The target is the flagellar protein FliT from Pseudidiomarina.

Target sequence: MSYQALLEHSNKMLDSVRNGDWDTLIETEVEYVREVERLSYAESGVELSDEQKLQKMTLLHTIMDQDREIRERLIERRAKLEETLLSMQKKQQLEHSYRN

Starting binder sequence: SPRKRKIAKLRRLIRIFEGQIAGLKKEIKKIKRDNPPDDPEANVTVEHLAGSVKTLILIVEVLSLELQINKIKLKKEEEAENGRRRRN

Predicted structure:
């Protein structure tokens, strides 16, 4: 069913962030959100069995754990880029002040 | 020339980052508009989308930093190109 497809998207997003493949991460994250919205709409008014509910919750829990790692890696990336940017801005200010 | 090719590459990267940022901001707005926090009893879907919004916001922030870094690189290369023209 569609929850397995969400897990496949989440796996792809996790692989993408681990490899620094921003293009794939962006595309897959947008596709993931649209798939979640589609599933939410499709489940409106549909009664899931207890077994289906358990499978859904297990897959979503796994996905949420992967999402947390994706965010942690993005936070680490953001911090590194902030340091790089600050360093470049300080260098640029010194060059402008000294030369300009 | 190698410098002019680097400038062209940087300009292309900047356009790509700008497009990605603008597109993602549009998607975030759409997600928030389409999924208002009026139904806390639909917790799994709302919790998932809130997490996805957090992730998308982080991606925008990372891309915005990449954009700023590449703009500095571009300015540096453009200044070096202009400086060569004025040395005589």
């Amino acid at each position: 069913m569609s929850y397995q497809a969400l897990l496949e998207h989440s796996n792809k997003m996790l692989d993408s962030v681990r490899n620094g493949d921003w293009d794939t991460l962006i595309e897959t994250e947008v596709e993931y959100v649209r798939e979640v919205e589609r599933l939410s709409y499709a489940e409106s008014g549909v009664e899931l069995s207890d077994e289906q509910k358990l499978q859904k919750m297990t897959l979503l829990h796994t996905i949420m754990d992967q999402d947390r790692e994706i965010r942690e890696r993005l936070i680490e990336r953001r911090a590194k880029l902030e340091e790089t940017l600050l360093s470049m801005q300080k260098k640029q200010q010194l060059e402008h002040s000294y030369r300009n | 020339s190698p410098r002019k090719r680097k400038i062209a590459k940087l300009r292309r990267l900047i356009r790509i980052f700008e497009g990605q940022i603008a597109g993602l901001k549009k998607e975030i707005k759409k997600i928030k508009r389409d999924n208002p926090p009026d139904d806390p009893e639909a917790n799994v879907t709302v919790e998932h989308l809130a997490g996805s919004v957090k992730t998308l916001i982080l991606i925008v922030e990372v891309l915005s930093l990449e954009l700023q870094i590449n703009k500095i690189k571009l300015k540096k290369e453009e200044e070096a190109e202009n400086g060569r023209r004025r040395r005589n």

All structures and binding effects here are model predictions, so experiments might show something different.

## Mutant 1

The binder takes N to D at position 35 and V to I at position 62. N35, in a loop, grazes target E37, while V62, on helix 2, rests against target R77 and R78. How would these substitutions change the interaction with the target?

Result: They are predicted to leave it about the same, so the starting design remains the running best. D35 has no lasting contact, while I62 adds target L74 and L81 to its neighbors. The site seems to have room for an extra carbon without clearly rewarding it.

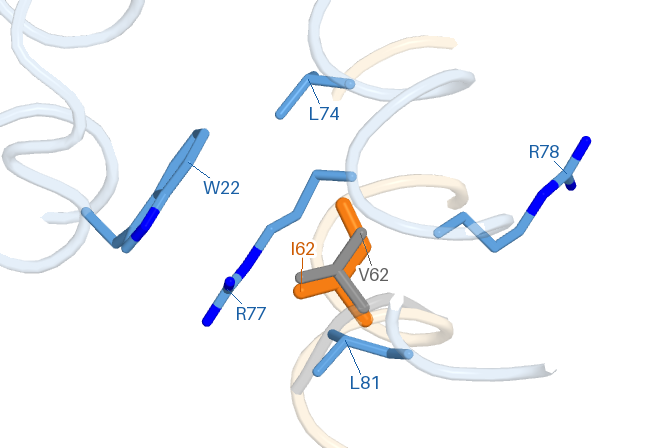
V to I at position 62, with the old side chain in gray, the new one in orange, and target W22, L74, R77, R78 and L81 in blue. Each close-up shows one of several predicted models, with close polar atoms joined by dashes; a bond that most other predictions lack is treated as absent in the text.

## Mutant 2

Binder I31, on helix 1, lies against target V33. What's the binding verdict on I to V at position 31?

Result: Indifferent, with no real change predicted, and the substitution is not kept. The shorter V31 only brushes target V33 and E37, which suggests that the original contact contributes little.

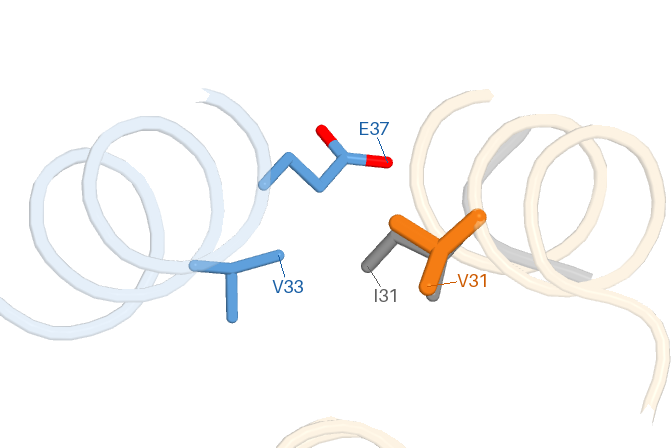
I to V at position 31, beside target V33 and E37.

## Mutant 3

Binder V62 sits against target R77 and R78. Is V to W at position 62 bad news for binding?

Result: Yes, the prediction is bad news, and valine stays. W62 reaches target W22, I26 and L81 and keeps R77, but leaves R78. Binder E47 also loses target M64. The bulky ring probably disturbs how helix 2 seats, despite touching more residues.

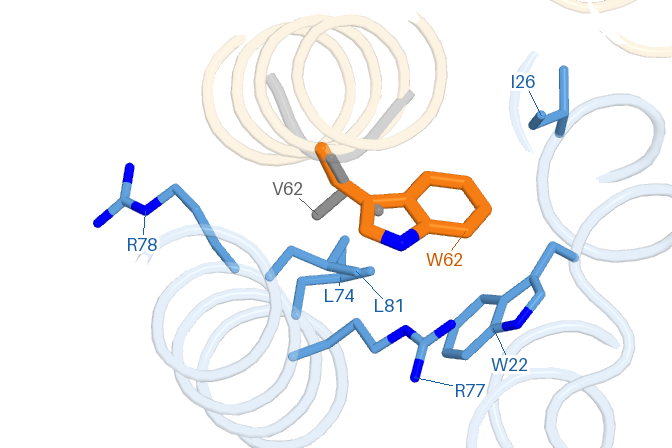
V to W at position 62, among target W22, I26, L74, R77, R78 and L81.

## Mutant 4

Binder E66, on helix 2, forms a salt bridge with target R77 and touches target L81. Can the mutant with E to Q at position 66 out-bind the running best?

Result: No, it ties in the model and is set aside. Q66 keeps the L81 contact without the salt bridge, so that charge pair appears dispensable.

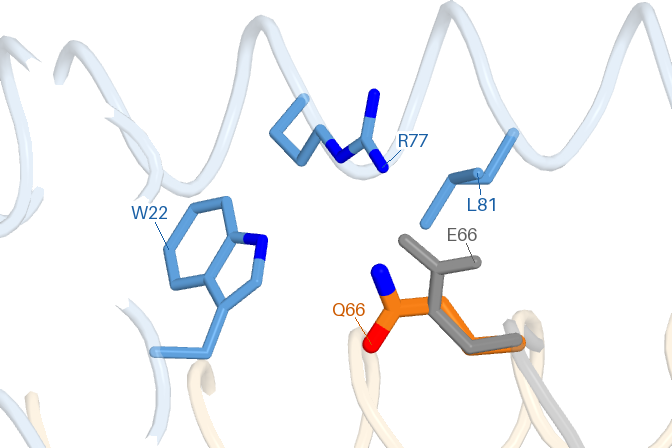
E to Q at position 66, near target W22, R77 and L81.

## Mutant 5

Binder E27, on helix 1, makes a salt bridge with target R34. Should E to M at position 27 be considered a gain-of-binding substitution?

Result: Yes, it gains predicted binding and becomes the running best. M27 gives up the salt bridge and settles against target V30 and V33. Covering these valines with a flexible nonpolar chain is probably worth more than a charge pair that competes with water.

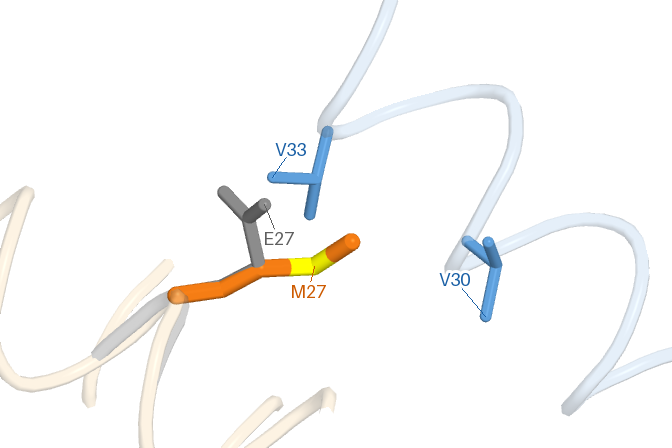
E to M at position 27, with target V30 and V33 and the old binder laid onto the new pose.

## Mutant 6

Helix 2 takes V to F at position 44 and S to I at position 52. V44 contacts target M57 and L60, while S52 only skims target Y32 and D67. Is this mutant going to bind the target worse?

Result: No, it is expected to bind about equally, and neither substitution is kept. F44 meets target Y3, V36, L39, S40 and L60 but leaves M57, and I52 lies against target Y32 and V36. The contacts do not explain why this added packing brings no gain.

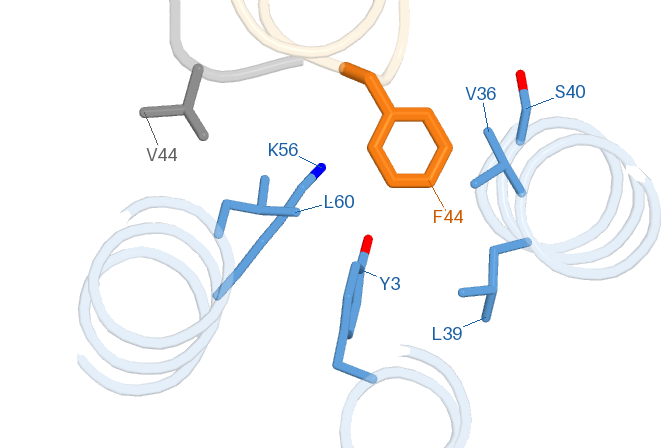
V to F at position 44, with target Y3, V36, L39, S40, K56 and L60 and the old binder overlaid on the new pose.

## Mutant 7

Helix 2 takes E to T at position 47 and I to W at position 69. E47 touches target M64, and I69 nestles among target L81, T84, L85 and M88. How would this pair change the interaction?

Result: It would weaken it, the model predicts, so both are dropped. T47 has no stable contact, W69 loses target L81, and binder K73 parts from target M88. Tryptophan may be too large for this patch, though the two effects cannot be separated.

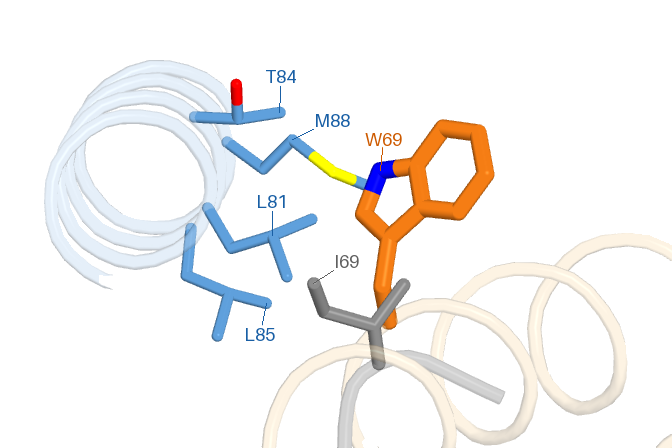
I to W at position 69, with target L81, T84, L85 and M88.

## Mutant 8

On helix 2, binder E47 contacts target M64 and binder L63 contacts target I26. What's the binding verdict on E to A at position 47 with L to F at position 63?

Result: Unfavorable, with weaker predicted binding, and the running best stands. A47 scarcely reaches M64, while F63 still meets I26. Either the shorter chain at 47 or the stiffer, larger one at 63 could be responsible.

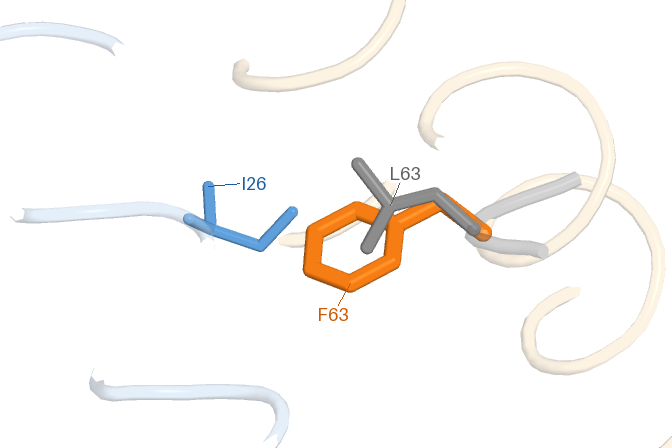
L to F at position 63, next to target I26.

## Mutant 9

The binder takes E to I at position 47 and I to M at position 69. E47 lies against target M64, and I69 against target L81, T84, L85 and M88. Is this bad news for binding?

Result: No, the prediction is neither good nor bad, and the pair is not adopted. M69 keeps the same partners, while I47 hardly touches M64. Loosening that contact thus seems tolerable, which points tentatively to the aromatic substitutions as the trouble in mutants 7 and 8.

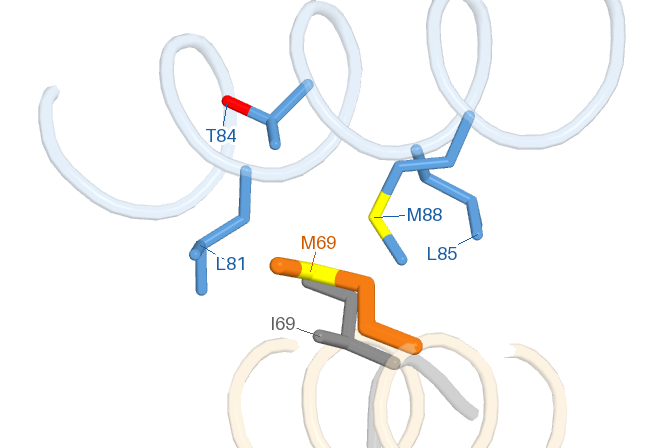
I to M at position 69, with target L81, T84, L85 and M88.

## Mutant 10

Helix 2 takes H to W at position 48 and K to E at position 54. H48 hydrogen-bonds to target Y32 and sits against Y32, L60 and M64, while K54 grazes target R71. Can this mutant out-bind the running best?

Result: Yes, in the model it can, and both substitutions join M27 in the running best. W48 retains the hydrogen bond and the L60 and M64 contacts while extending to target L6 and V36. E54 forms a salt bridge with R71. The larger ring plausibly fills a hydrophobic hollow, and glutamate turns a like-charge pairing into an attraction, but neither can take sole credit.

Contacts also shift elsewhere. Binder L13 and F17 gain target I26, and F17 gains target E29, while binder M27, L56 and L63 lose target V33, E29 and I26, respectively.

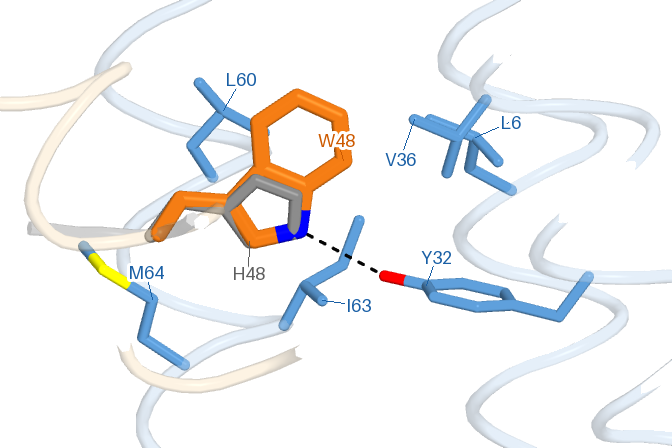
H to W at position 48, among target L6, Y32, V36, L60, I63 and M64.

## Mutant 11

Binder E41, on helix 2, lies against target K53 and K56 and forms a salt bridge with the latter. Should E to R at position 41 be considered a gain-of-binding substitution?

Result: No, it loses predicted binding, and glutamate stays. R41 leaves both lysines for target Y41, and binder L13 and F17 come away from target I26. The likely cause is placing a positive charge beside a positive patch.

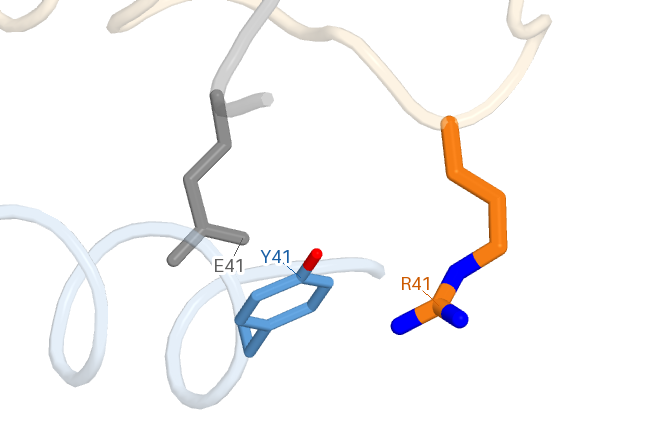
E to R at position 41, with target Y41 and the old binder superimposed on the new pose.

## Mutant 12

In the running best, binder V62 now touches target R77, R78 and L81. Is V to W at position 62 going to make this version bind worse?

Result: Yes, computed binding is worse, and valine is retained. W62 again trades target R78 for W22 and I26, and binder L13 and F17 lose their hold on I26. A loss in both backgrounds strengthens the inference that the ring is too bulky here.

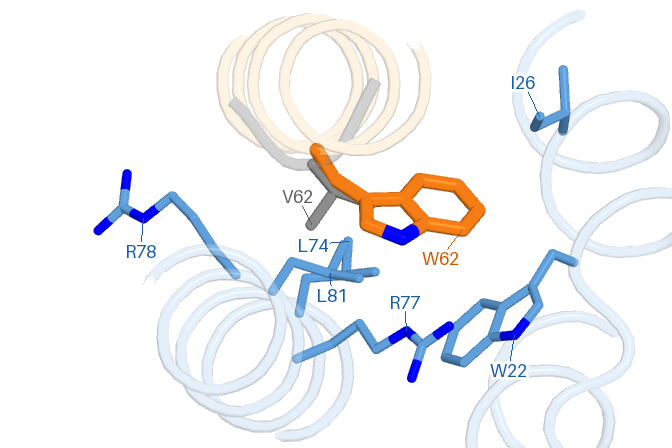
V to W at position 62, with target W22, I26, L74, R77, R78 and L81.

## Mutant 13

Neither binder K26, on helix 1, nor binder V53, on helix 2, touches the target consistently. How would K to A at position 26 with V to I at position 53 change the interaction?

Result: The pair is predicted to weaken it and is discarded. A26 and I53 make no lasting contact either, so local contacts do not explain the loss. Binder L13 and F17 leave target I26 while binder K30 gains target E37, perhaps reflecting a shift of helix 1.

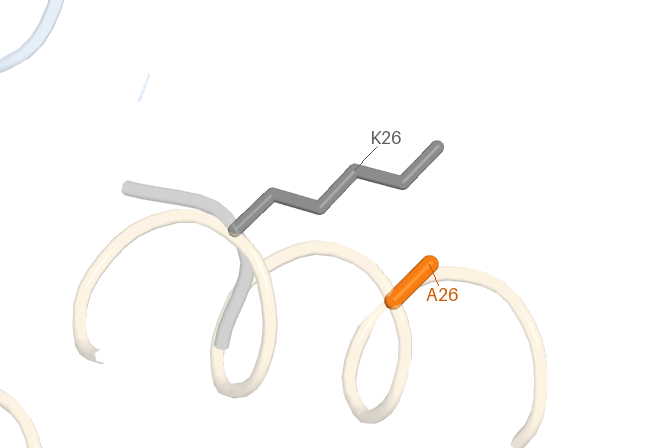
K to A at position 26, with the old binder laid onto the new pose and no target residue near enough to draw.

## Mutant 14

Binder F17, on helix 1, covers target I26, E29 and V30, and binder L65, on helix 2, meets target R78, L81 and E82. What's the binding verdict on F to Y at position 17 with L to H at position 65?

Result: Unfavorable, since modelled binding is weaker, and neither is kept. Y17 has no stable target contact, and H65 loses R78. Both substitutions add polarity where nonpolar packing seems preferred, and either could account for the loss.

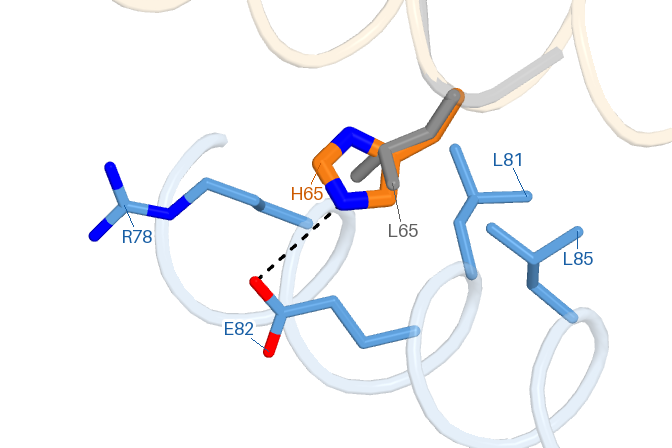
L to H at position 65, beside target R78, L81, E82 and L85.

## Mutant 15

Binder E41 touches target K53 and pairs with K56, while binder E66 touches target L81 and pairs with R77. Is E to H at position 41 with E to R at position 66 bad news for binding?

Result: Yes, predicted binding suffers, and both glutamates stay. H41 loses the lysines, and R66, still against L81, brings its positive charge close to R77. Since glutamine is tolerated at 66, the likelier causes are this new repulsion, the lost contacts at 41, or both.

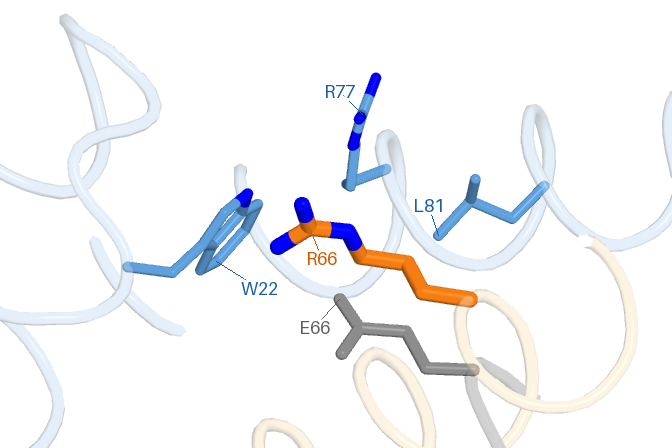
E to R at position 66, near target W22, R77 and L81.

## Mutant 16

Binder E54 forms a salt bridge with target R71, and binder V62 contacts target R77, R78 and L81. Can the mutant with E to M at position 54 and V to H at position 62 out-bind the running best?

Result: No, it is predicted to fall short and is dropped. M54 touches R71 without a charge pair, and H62 leaves target R78 for W22, much as tryptophan does. Either change may contribute.

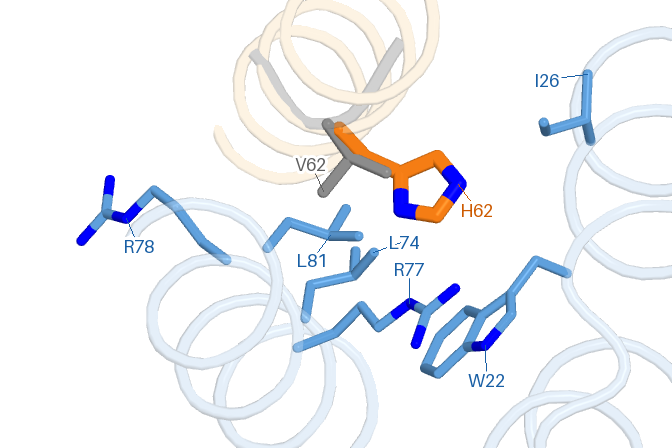
V to H at position 62, among target W22, I26, L74, R77, R78 and L81.

## What the predictions favor

The overall best is mutant 10, which is predicted to bind far better than the starting design. It carries E to M at position 27, H to W at position 48 and K to E at position 54.

Final binder sequence: SPRKRKIAKLRRLIRIFEGQIAGLKKMIKKIKRDNPPDDPEANVTVEWLAGSVETLILIVEVLSLELQINKIKLKKEEEAENGRRRRN

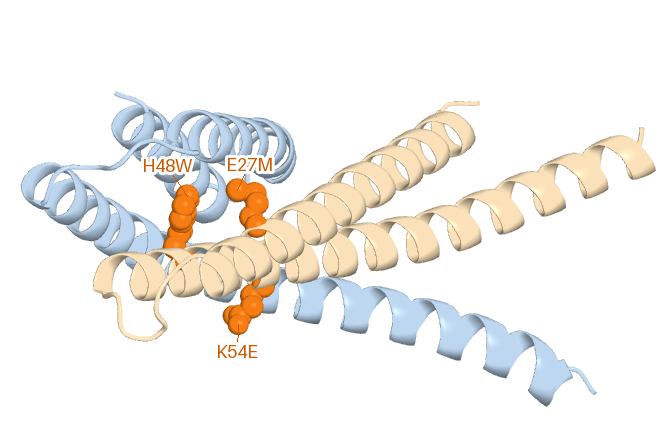
The whole final complex, with the target in pale blue, the binder in pale orange and the side chains that differ from the start as orange spheres.

Binder helix 2 carries most of the modelled interface. The predictions favor a large, hydrogen-bonding aromatic at 48, among target L6, Y32, V36, L60 and M64, together with an acid at 54 facing target R71. They also favor an acid at 41 beside target K53 and K56, whereas 66 accepts neutral glutamine. Binder positions 58, 62, 65 and 69 form an aliphatic strip along the target from R71 to M88, with valine or isoleucine suiting 62 and isoleucine or methionine suiting 69.

On helix 1, the predictions favor nonpolar side chains: methionine at 27, which ends up against target V36 and S40, and probably phenylalanine at 17, over target I26, E29 and V30.

They argue against arginine at 41 and tryptophan at 62. Less firmly, because these come paired with other substitutions, they disfavor histidine at 62 or 65, tyrosine at 17, large aromatics at 63 or 69, and a positive charge at 66. Matching size and charge appears to matter more to this target than simply adding contacts.